Shaping a minibinder against a Tox-REase-7 domain

The surface this binder covers is a patchwork of helices, loops and an exposed strand edge, offering both nonpolar side chains and backbone groups that can form hydrogen bonds. It belongs to a Tox-REase-7 domain-containing protein from Pseudomonadota.

Target sequence: MPQITINRQNGTLFEQQVVEAFDHVGGVKNTTPVTVQLSSGIEVTTIPDLWGKNVGGMLEVKNVQNLSMSNQLRAQIQHATETGQPLNLVVSPRTNNVSGNLLEGVRSTGGNVYRYDPKTGVISEF

Starting minibinder, 84 residues: MKKFTKEGKKLLAKFRESEKKFIKKEMKKLKKKLGRDVTVKELAEIMLKFAKSVKKLVKELAKKAPPDSGFTPGGYLSAFKDLN

A model of the two together, with the target as the first chain:
């Protein structure tokens, strides 16, 4: 099985594991897109992974080794800021780096960046 | 669609900063006590503890919140009832 296919399957599994963990505390999988126009003029449509009571707003899940800012994350941060909802970001145990501007952007919404370990069920601040 | 007023945004920012500091402090304290990182349920319980300690402020923010926000009358506080 190609390494790219294995990595994609692991990313999908990690998202499912996070969704299940937060479902037990009232999180809800989101299928509703949000569209924002960034300050650059670019219009971005994105679907945050979780929406719900116990996450306090939006939650996005990423299973990558190095995570940096993207237009989708900029759009989610801007939407969170405009609506007064926090954005929380959950990364996996394999994530080694989250860029400083992404950390600042997420935290400015009132949310935070967390690492979730599905083998133990624990979560920590990144 | 209605958005927060300028005054509402300032109050929300203070609330979110207080919330963030509280959660970070309580996670660190619980981690030290347990000798391990907290679970998702334990994190949700910390969030509930904050929400209970600021009930009056949550109610005031909910009155100023737009309809599509994470703050509605009763909605924020009721989100944690399923943990009890």
């Amino acid at each position: 099985m190609p390494q790219i296919t294995i990595n994609r399957q692991n990313g999908t599994l990690f998202e499912q594991q996070v969704v299940e963990a937060f479902d037990h505390v009232g999180g809800v999988k989101n299928t509703t897109p949000v569209t924002v126009q960034l300050s650059s003029g670019i219009e971005v449509t994105t679907i945050p992974d979780l929406w719900g009571k116990n996450v306090g707003g939006m939650l996005e899940v990423k299973n990558v080794q190095n995570l940096s800012m993207s237009n989708q994350l900029r759009a989610q941060i801007q939407h969170a800021t405009e609506t007064g909802q926090p954005l929380n970001l959950v990364v996996s145990p394999r994530t080694n780096n989250v860029s400083g501007n992404l950390l600042e952007g997420v935290r400015s919404t009132g949310g935070n960046v967390y690492r979730y370990d599905p083998k133990t069920g624990v979560i920590s601040e990144f | 669609m209605k958005k927060f007023t300028k005054e509402g945004k300032k109050l929300l920012a203070k609330f979110r900063e207080s919330e963030k500091k509280f959660i970070k402090k309580e996670m660190k304290k619980l981690k030290k006590k347990l000798g391990r990182d907290v679970t998702v349920k334990e994190l949700a319980e910390i969030m509930l503890k904050f929400a209970k300690s600021v009930k009056k402020l949550v109610k005031e923010l909910a009155k100023k919140a737009p309809p599509d926000s994470g703050f509605t009358p009763g909605g924020y506080l009721s989100a944690f009832k399923d943990l009890n």

All structures and binding effects here are computed, and only experiments could confirm them. Each trial mutates the current lead, the best design up to that point.

1. Is L12I predicted to be good or bad for binding? Neither. In the binder's first helix, L12 rests against G84 in a target loop, and isoleucine does the same, as might be expected of an equally large nonpolar side chain. The starting design remains the current lead.

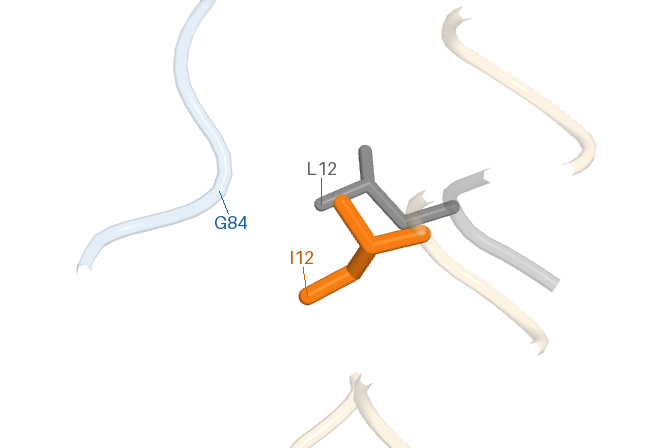
L12I beside target G84, with the old side chain in gray, the new one in orange and the target in blue. Dashes in these pictures mark polar contacts in a single prediction; the text goes by what most predictions agree on, which may be fewer bonds.

2. Should someone ordering the L12R variant expect better or worse binding than the current lead's? Worse; predicted binding drops. Arginine still reaches target G84, so the contacts do not explain the loss. Its long, charged side chain may sit poorly against this loop. L12 stays.

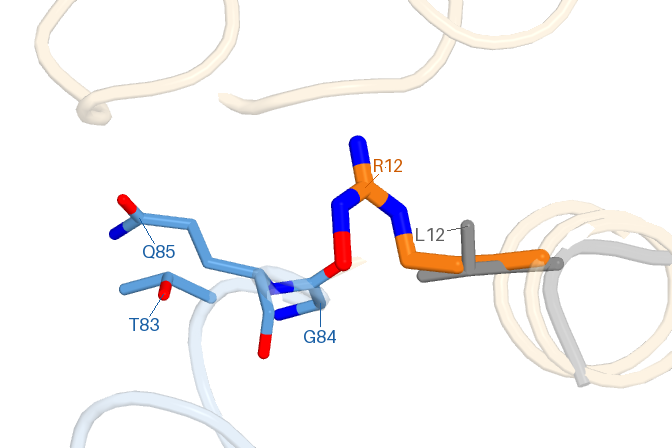
L12R with target T83, G84 and Q85.

3. Does the A44E variant outperform the current lead at binding? No, they are predicted to perform alike. In the binder's second helix, glutamate touches target V25 as alanine does. Binder G75 gains a backbone hydrogen bond with target K53, without evident benefit, and A44 is kept.

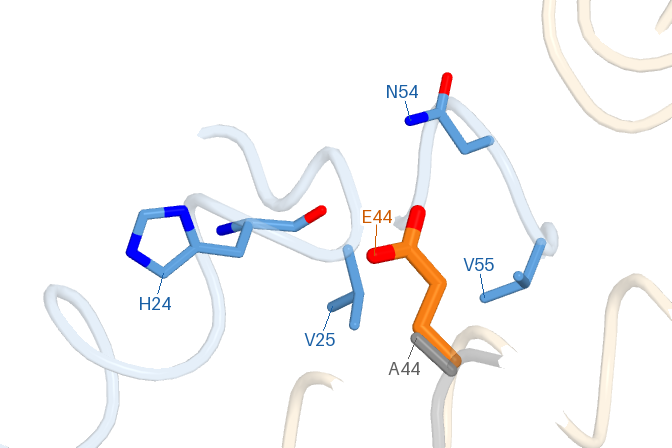
A44E with target H24, V25, N54 and V55.

4. Is the M47H variant a stronger binder? Yes, it is predicted to be stronger. In the second helix, methionine only grazes target N54, and histidine only grazes target Y114. Such faint contacts do not account for the gain, though a compact polar ring may suit the spot. This variant becomes the current lead.

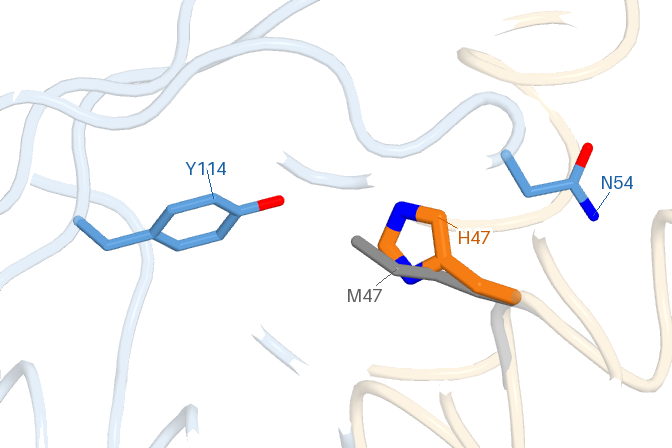
M47H with target N54 and Y114.

5. With D68E in the binder, would the complex be more or less stable? About equally stable, by prediction. This loop position gives up a backbone hydrogen bond to target Q85, and the binder shifts. Its M1 meets target E82 while its R16 leaves target G110, changes that may roughly cancel. D68 stays.

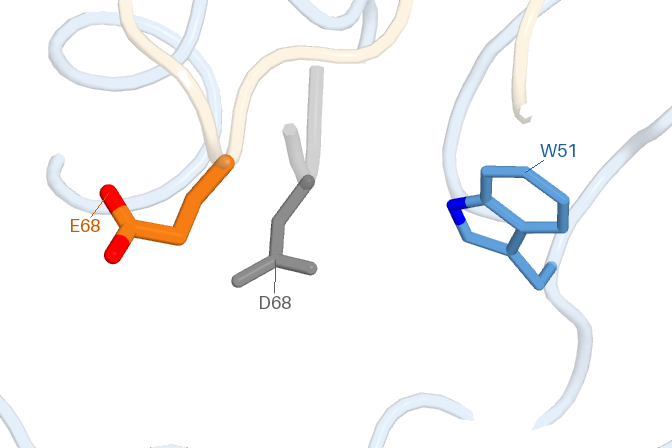
D68E with target W51.

6. Is E19Q/K20H/A51L/A79N good or bad for binding? Good, according to the prediction. In the binder's first helix, Q19 lies against target P86, whereas E19 merely brushes target G110, and H20 reaches target R107 and N112, whereas K20 has no steady partner. In the second helix, L51 meets target K53, which alanine does not. Binder loop residue N79 trades alanine's faint contacts for a backbone hydrogen bond to that same lysine. The pose shifts: binder R16 moves its hydrogen bond from the backbone of target G84 to that of T81, and binder K24 meets target E125. Broader coverage probably helps, but no single mutation can take the credit. All four enter the current lead.

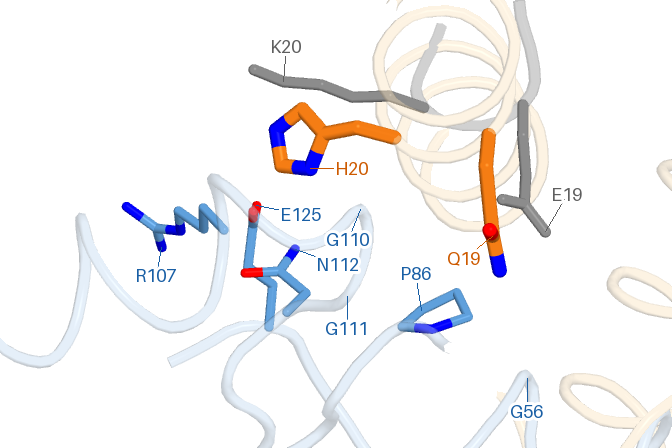
K20H and E19Q with target P86, R107, G110 and N112.

7. Would the A44Q variant, if ordered, bind better or worse than the current lead? Worse, the prediction says. Alanine nestles against target V25 and N54, while glutamine instead hydrogen-bonds to target H24. The binder moves, separating its L12 from target G84 and breaking its R16 bond to target T81. The new bond may not repay that displacement. Size alone is a doubtful explanation, since glutamate is tolerated in the starting design. A44 stays.

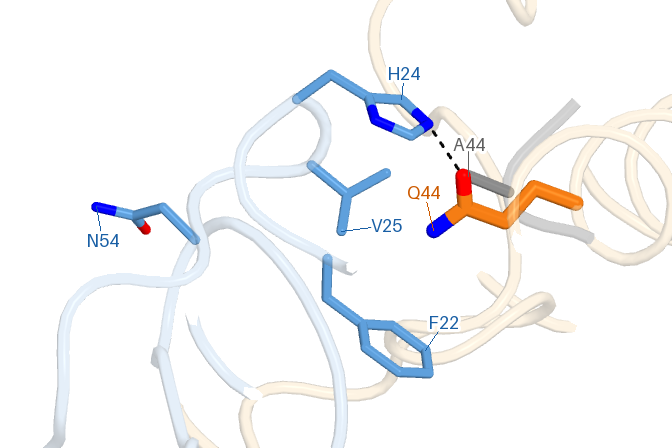
A44Q with target F22, H24, V25 and N54.

8. Does the Y76F variant outperform the current lead? No, it underperforms in predicted binding. Binder loop residue Y76 lies against target G52, K53, G56, G57, Q85 and P86, and pairs its backbone with that of K53. In a shifted pose, phenylalanine sits against target F22, L59 and Y114 instead. Only a hydroxyl is removed, which suggests that this group helps keep the ring in its more polar site. Y76 is retained.

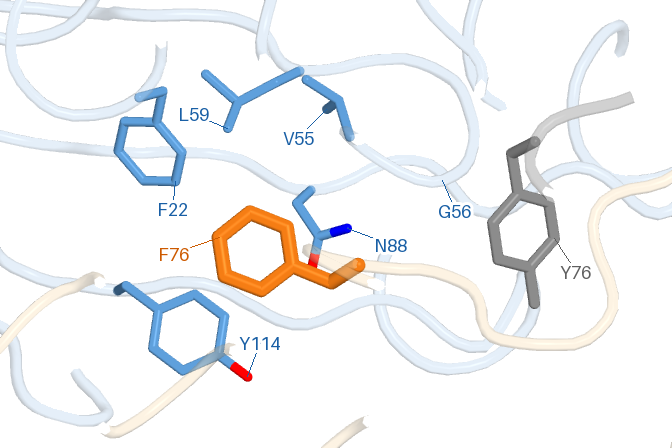
Y76F with target F22, L59 and Y114, the old binder laid onto the new pose.

9. Is the L12Q/K24R/L43E/Y76E variant a stronger binder? No, it is predicted to be far weaker. It cannot be placed reliably on the target, so its contacts are unknown. In the current lead, binder L12 touches target G84, binder K24 forms a salt bridge with target E125, and binder L43 covers target Y114 and I123. Putting charge on that nonpolar patch and removing the binder's Y76 ring are plausible causes, though neither is isolated. The variant is dropped.

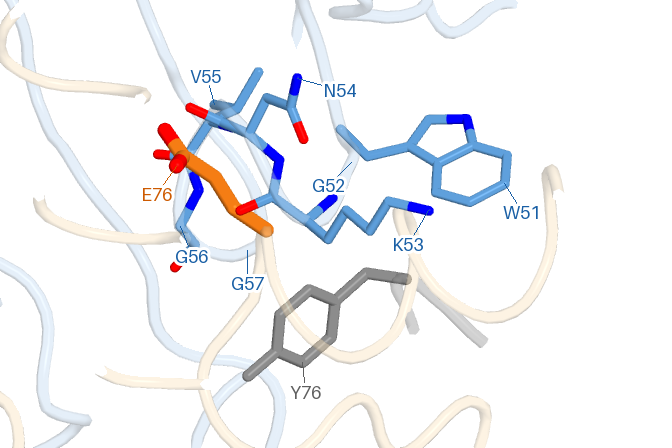
Y76E with target W51 through G57, the variant laid onto the earlier design's pose.

10. Is L12N/V38M/H47I/G75F good or bad for binding? Neither, as modelled. Binder N12 lets go of target G84, while M38, in a binder loop, preserves valine's backbone bond with target I123. Binder I47 keeps target N54 and V55 but loses G56. In the binder's last loop, F75 spreads over target K53, G56, G57, Q85 and P86, whereas glycine only skims target W51. That added surface may offset the losses, which include binder F4's hold on target T83 and G84. The current lead is unchanged.

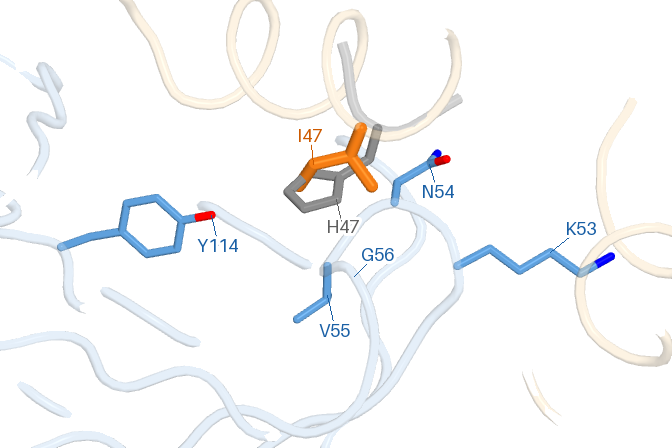
H47I with target N54, V55, G56 and Y114.

11. Can someone ordering V38A expect better or worse binding? Worse; computed binding falls. Binder V38 pairs its backbone with I123 on the target's strand, but alanine ends up loosely near target H24, V25 and N54 as the pose shifts. Alanine has the same backbone groups, so a larger side chain, valine or methionine, probably helps position the loop for that bond. V38 stays.

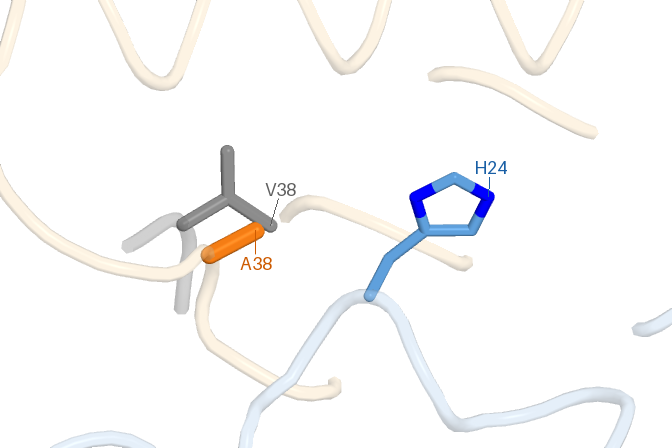
V38A with target H24, the old binder laid onto the new pose.

12. Does F4N/D37S/L51V/F71L outperform the current lead at binding? No, it is predicted to underperform. Binder S37 keeps aspartate's contact with target V122, but the other, now smaller side chains lose their target partners: T83 and G84 for position 4, K53 for position 51, and G84 for position 71. Backbone bonds from binder G70, Y76 and N79 also disappear, hinting that nonpolar bulk braces that loop. None of these mutations is kept.

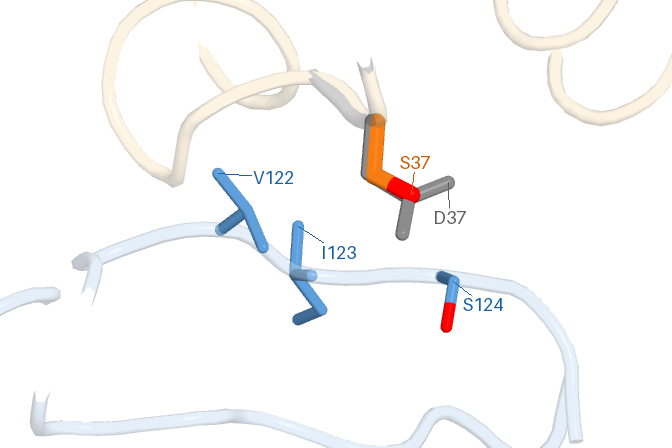
D37S with target V122, I123 and S124.

13. Is the D37H/A44L/L51K/Y76M variant a stronger binder? No, its predicted binding is far weaker. Binder H37 adds target S124 to V122, binder L44 keeps target V25 but not N54, and binder K51 loses target K53, perhaps through charge repulsion. In the shifted pose, binder M76 abandons the tyrosine's site for target F22 and N88. Losses around target K53 may explain much of the drop. The current lead stands.

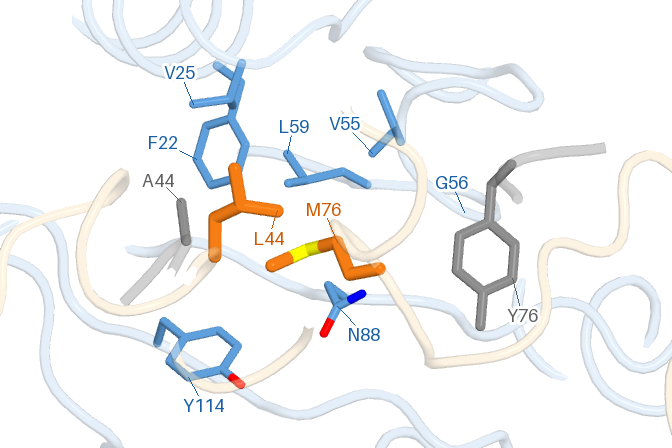
Y76M and A44L with target F22, V25 and N88, the old binder laid onto the new pose.

14. Would V38M/H47K/A65L/Y76F make the complex more or less stable? Far less stable, as computed. Binder M38 keeps the bond with target I123, and loop position 65 still has no steady partner. Binder K47 swaps histidine's contacts for hydrogen bonds to target N88, Y114 and the V55 backbone, but binder F76 loses all of tyrosine's contacts. Y76F is unfavorable alone and probably contributes here, and the new hydrogen bonds do not rescue the variant. It is set aside.

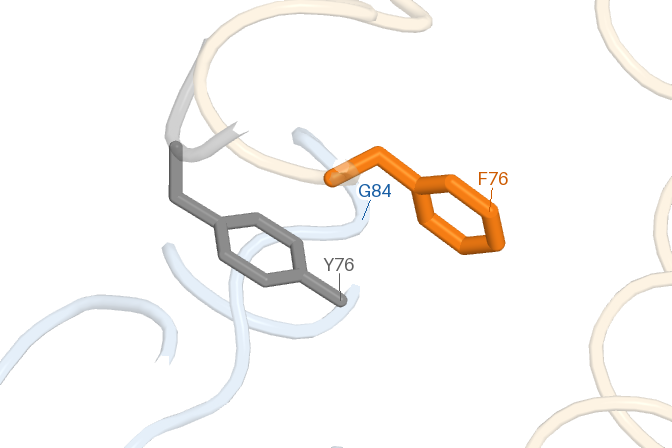
Y76F with target G84, the old binder laid onto the new pose.

15. Is R16E/K24Y/L43K/L48F good or bad for binding? Very bad, by prediction, and no dependable pose emerges. On the binder, R16E reverses the charge that faces target T81's backbone, K24Y removes target E125's salt-bridge partner, L43K puts charge where leucine meets target Y114 and I123, and L48F enlarges a second-helix residue beside target K53 and N54. Any of these could contribute, and none is carried forward.

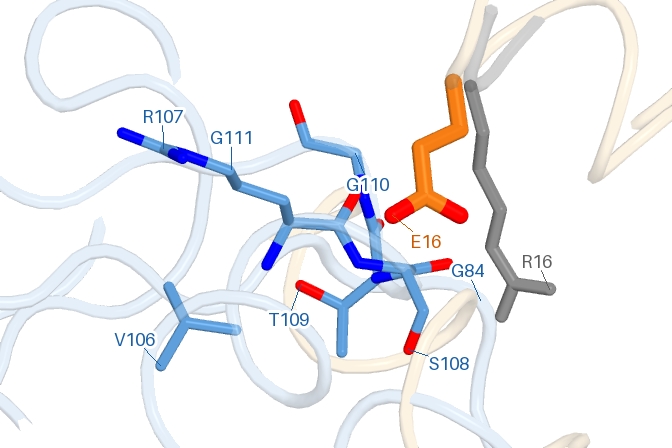
R16E with target G84, T109 and G110, the variant laid onto the earlier design's pose.

16. If the F4L variant were ordered, would it bind better or worse than the current lead? Worse; expected binding drops. In the binder's opening loop, F4 leans on target T83 and G84, while leucine makes no lasting contact. Binder Y76 also loses its backbone bond with target K53. The ring's reach seems to matter more than nonpolar character alone, and F4 stays.

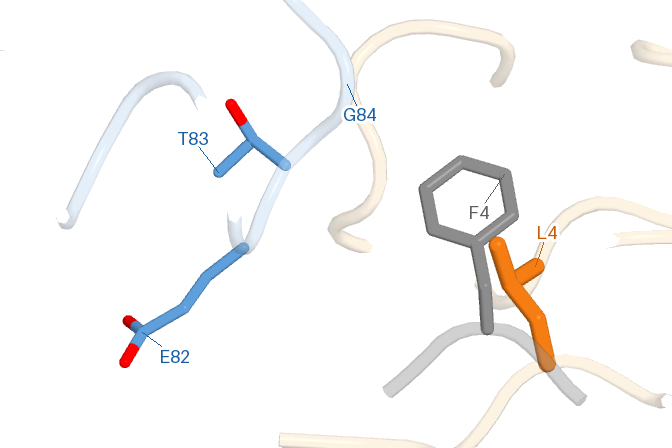
F4L with target E82, T83 and G84.

The best design overall comes from trial 6. It carries E19Q/K20H/M47H/A51L/A79N, has a confidently modelled interface, and is predicted to bind far better than the start.

Final sequence: MKKFTKEGKKLLAKFRESQHKFIKKEMKKLKKKLGRDVTVKELAEIHLKFLKSVKKLVKELAKKAPPDSGFTPGGYLSNFKDLN

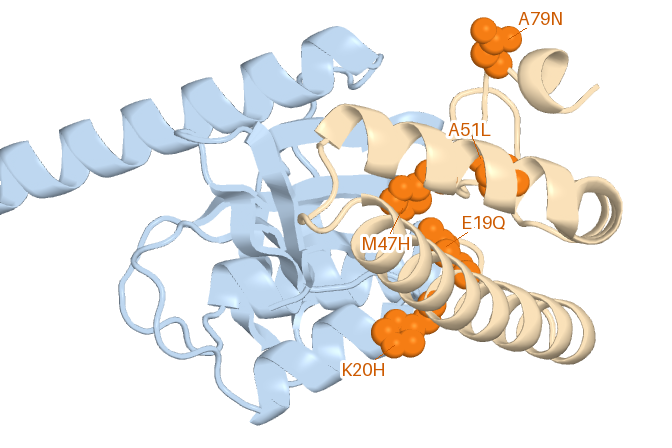
The final complex, with the target in pale blue, the binder in pale orange and side chains that differ from the start as orange spheres.

The predictions favor a binder that holds three parts of this target: the region around K53, the T83–G84 loop and the strand at I123. Single mutations support tyrosine at binder position 76 for the first, phenylalanine at 4 for the second, and more bulk than alanine at 38 for the third. They also favor histidine over methionine at 47.

With less certainty, grouped mutations point to leucine at binder position 43 over target Y114 and I123, and to leucine at 51 and asparagine at 79 beside target K53. Along the binder's first helix, they suggest positive charge at 16 and 24, glutamine at 19 and histidine at 20.

The predictions argue against arginine at binder position 12, glutamine at 44, smaller side chains at 4, 38 or 76, and probably charge at 43 or 51. New hydrogen bonds appear to be a poor trade when they come with the loss of these anchoring contacts.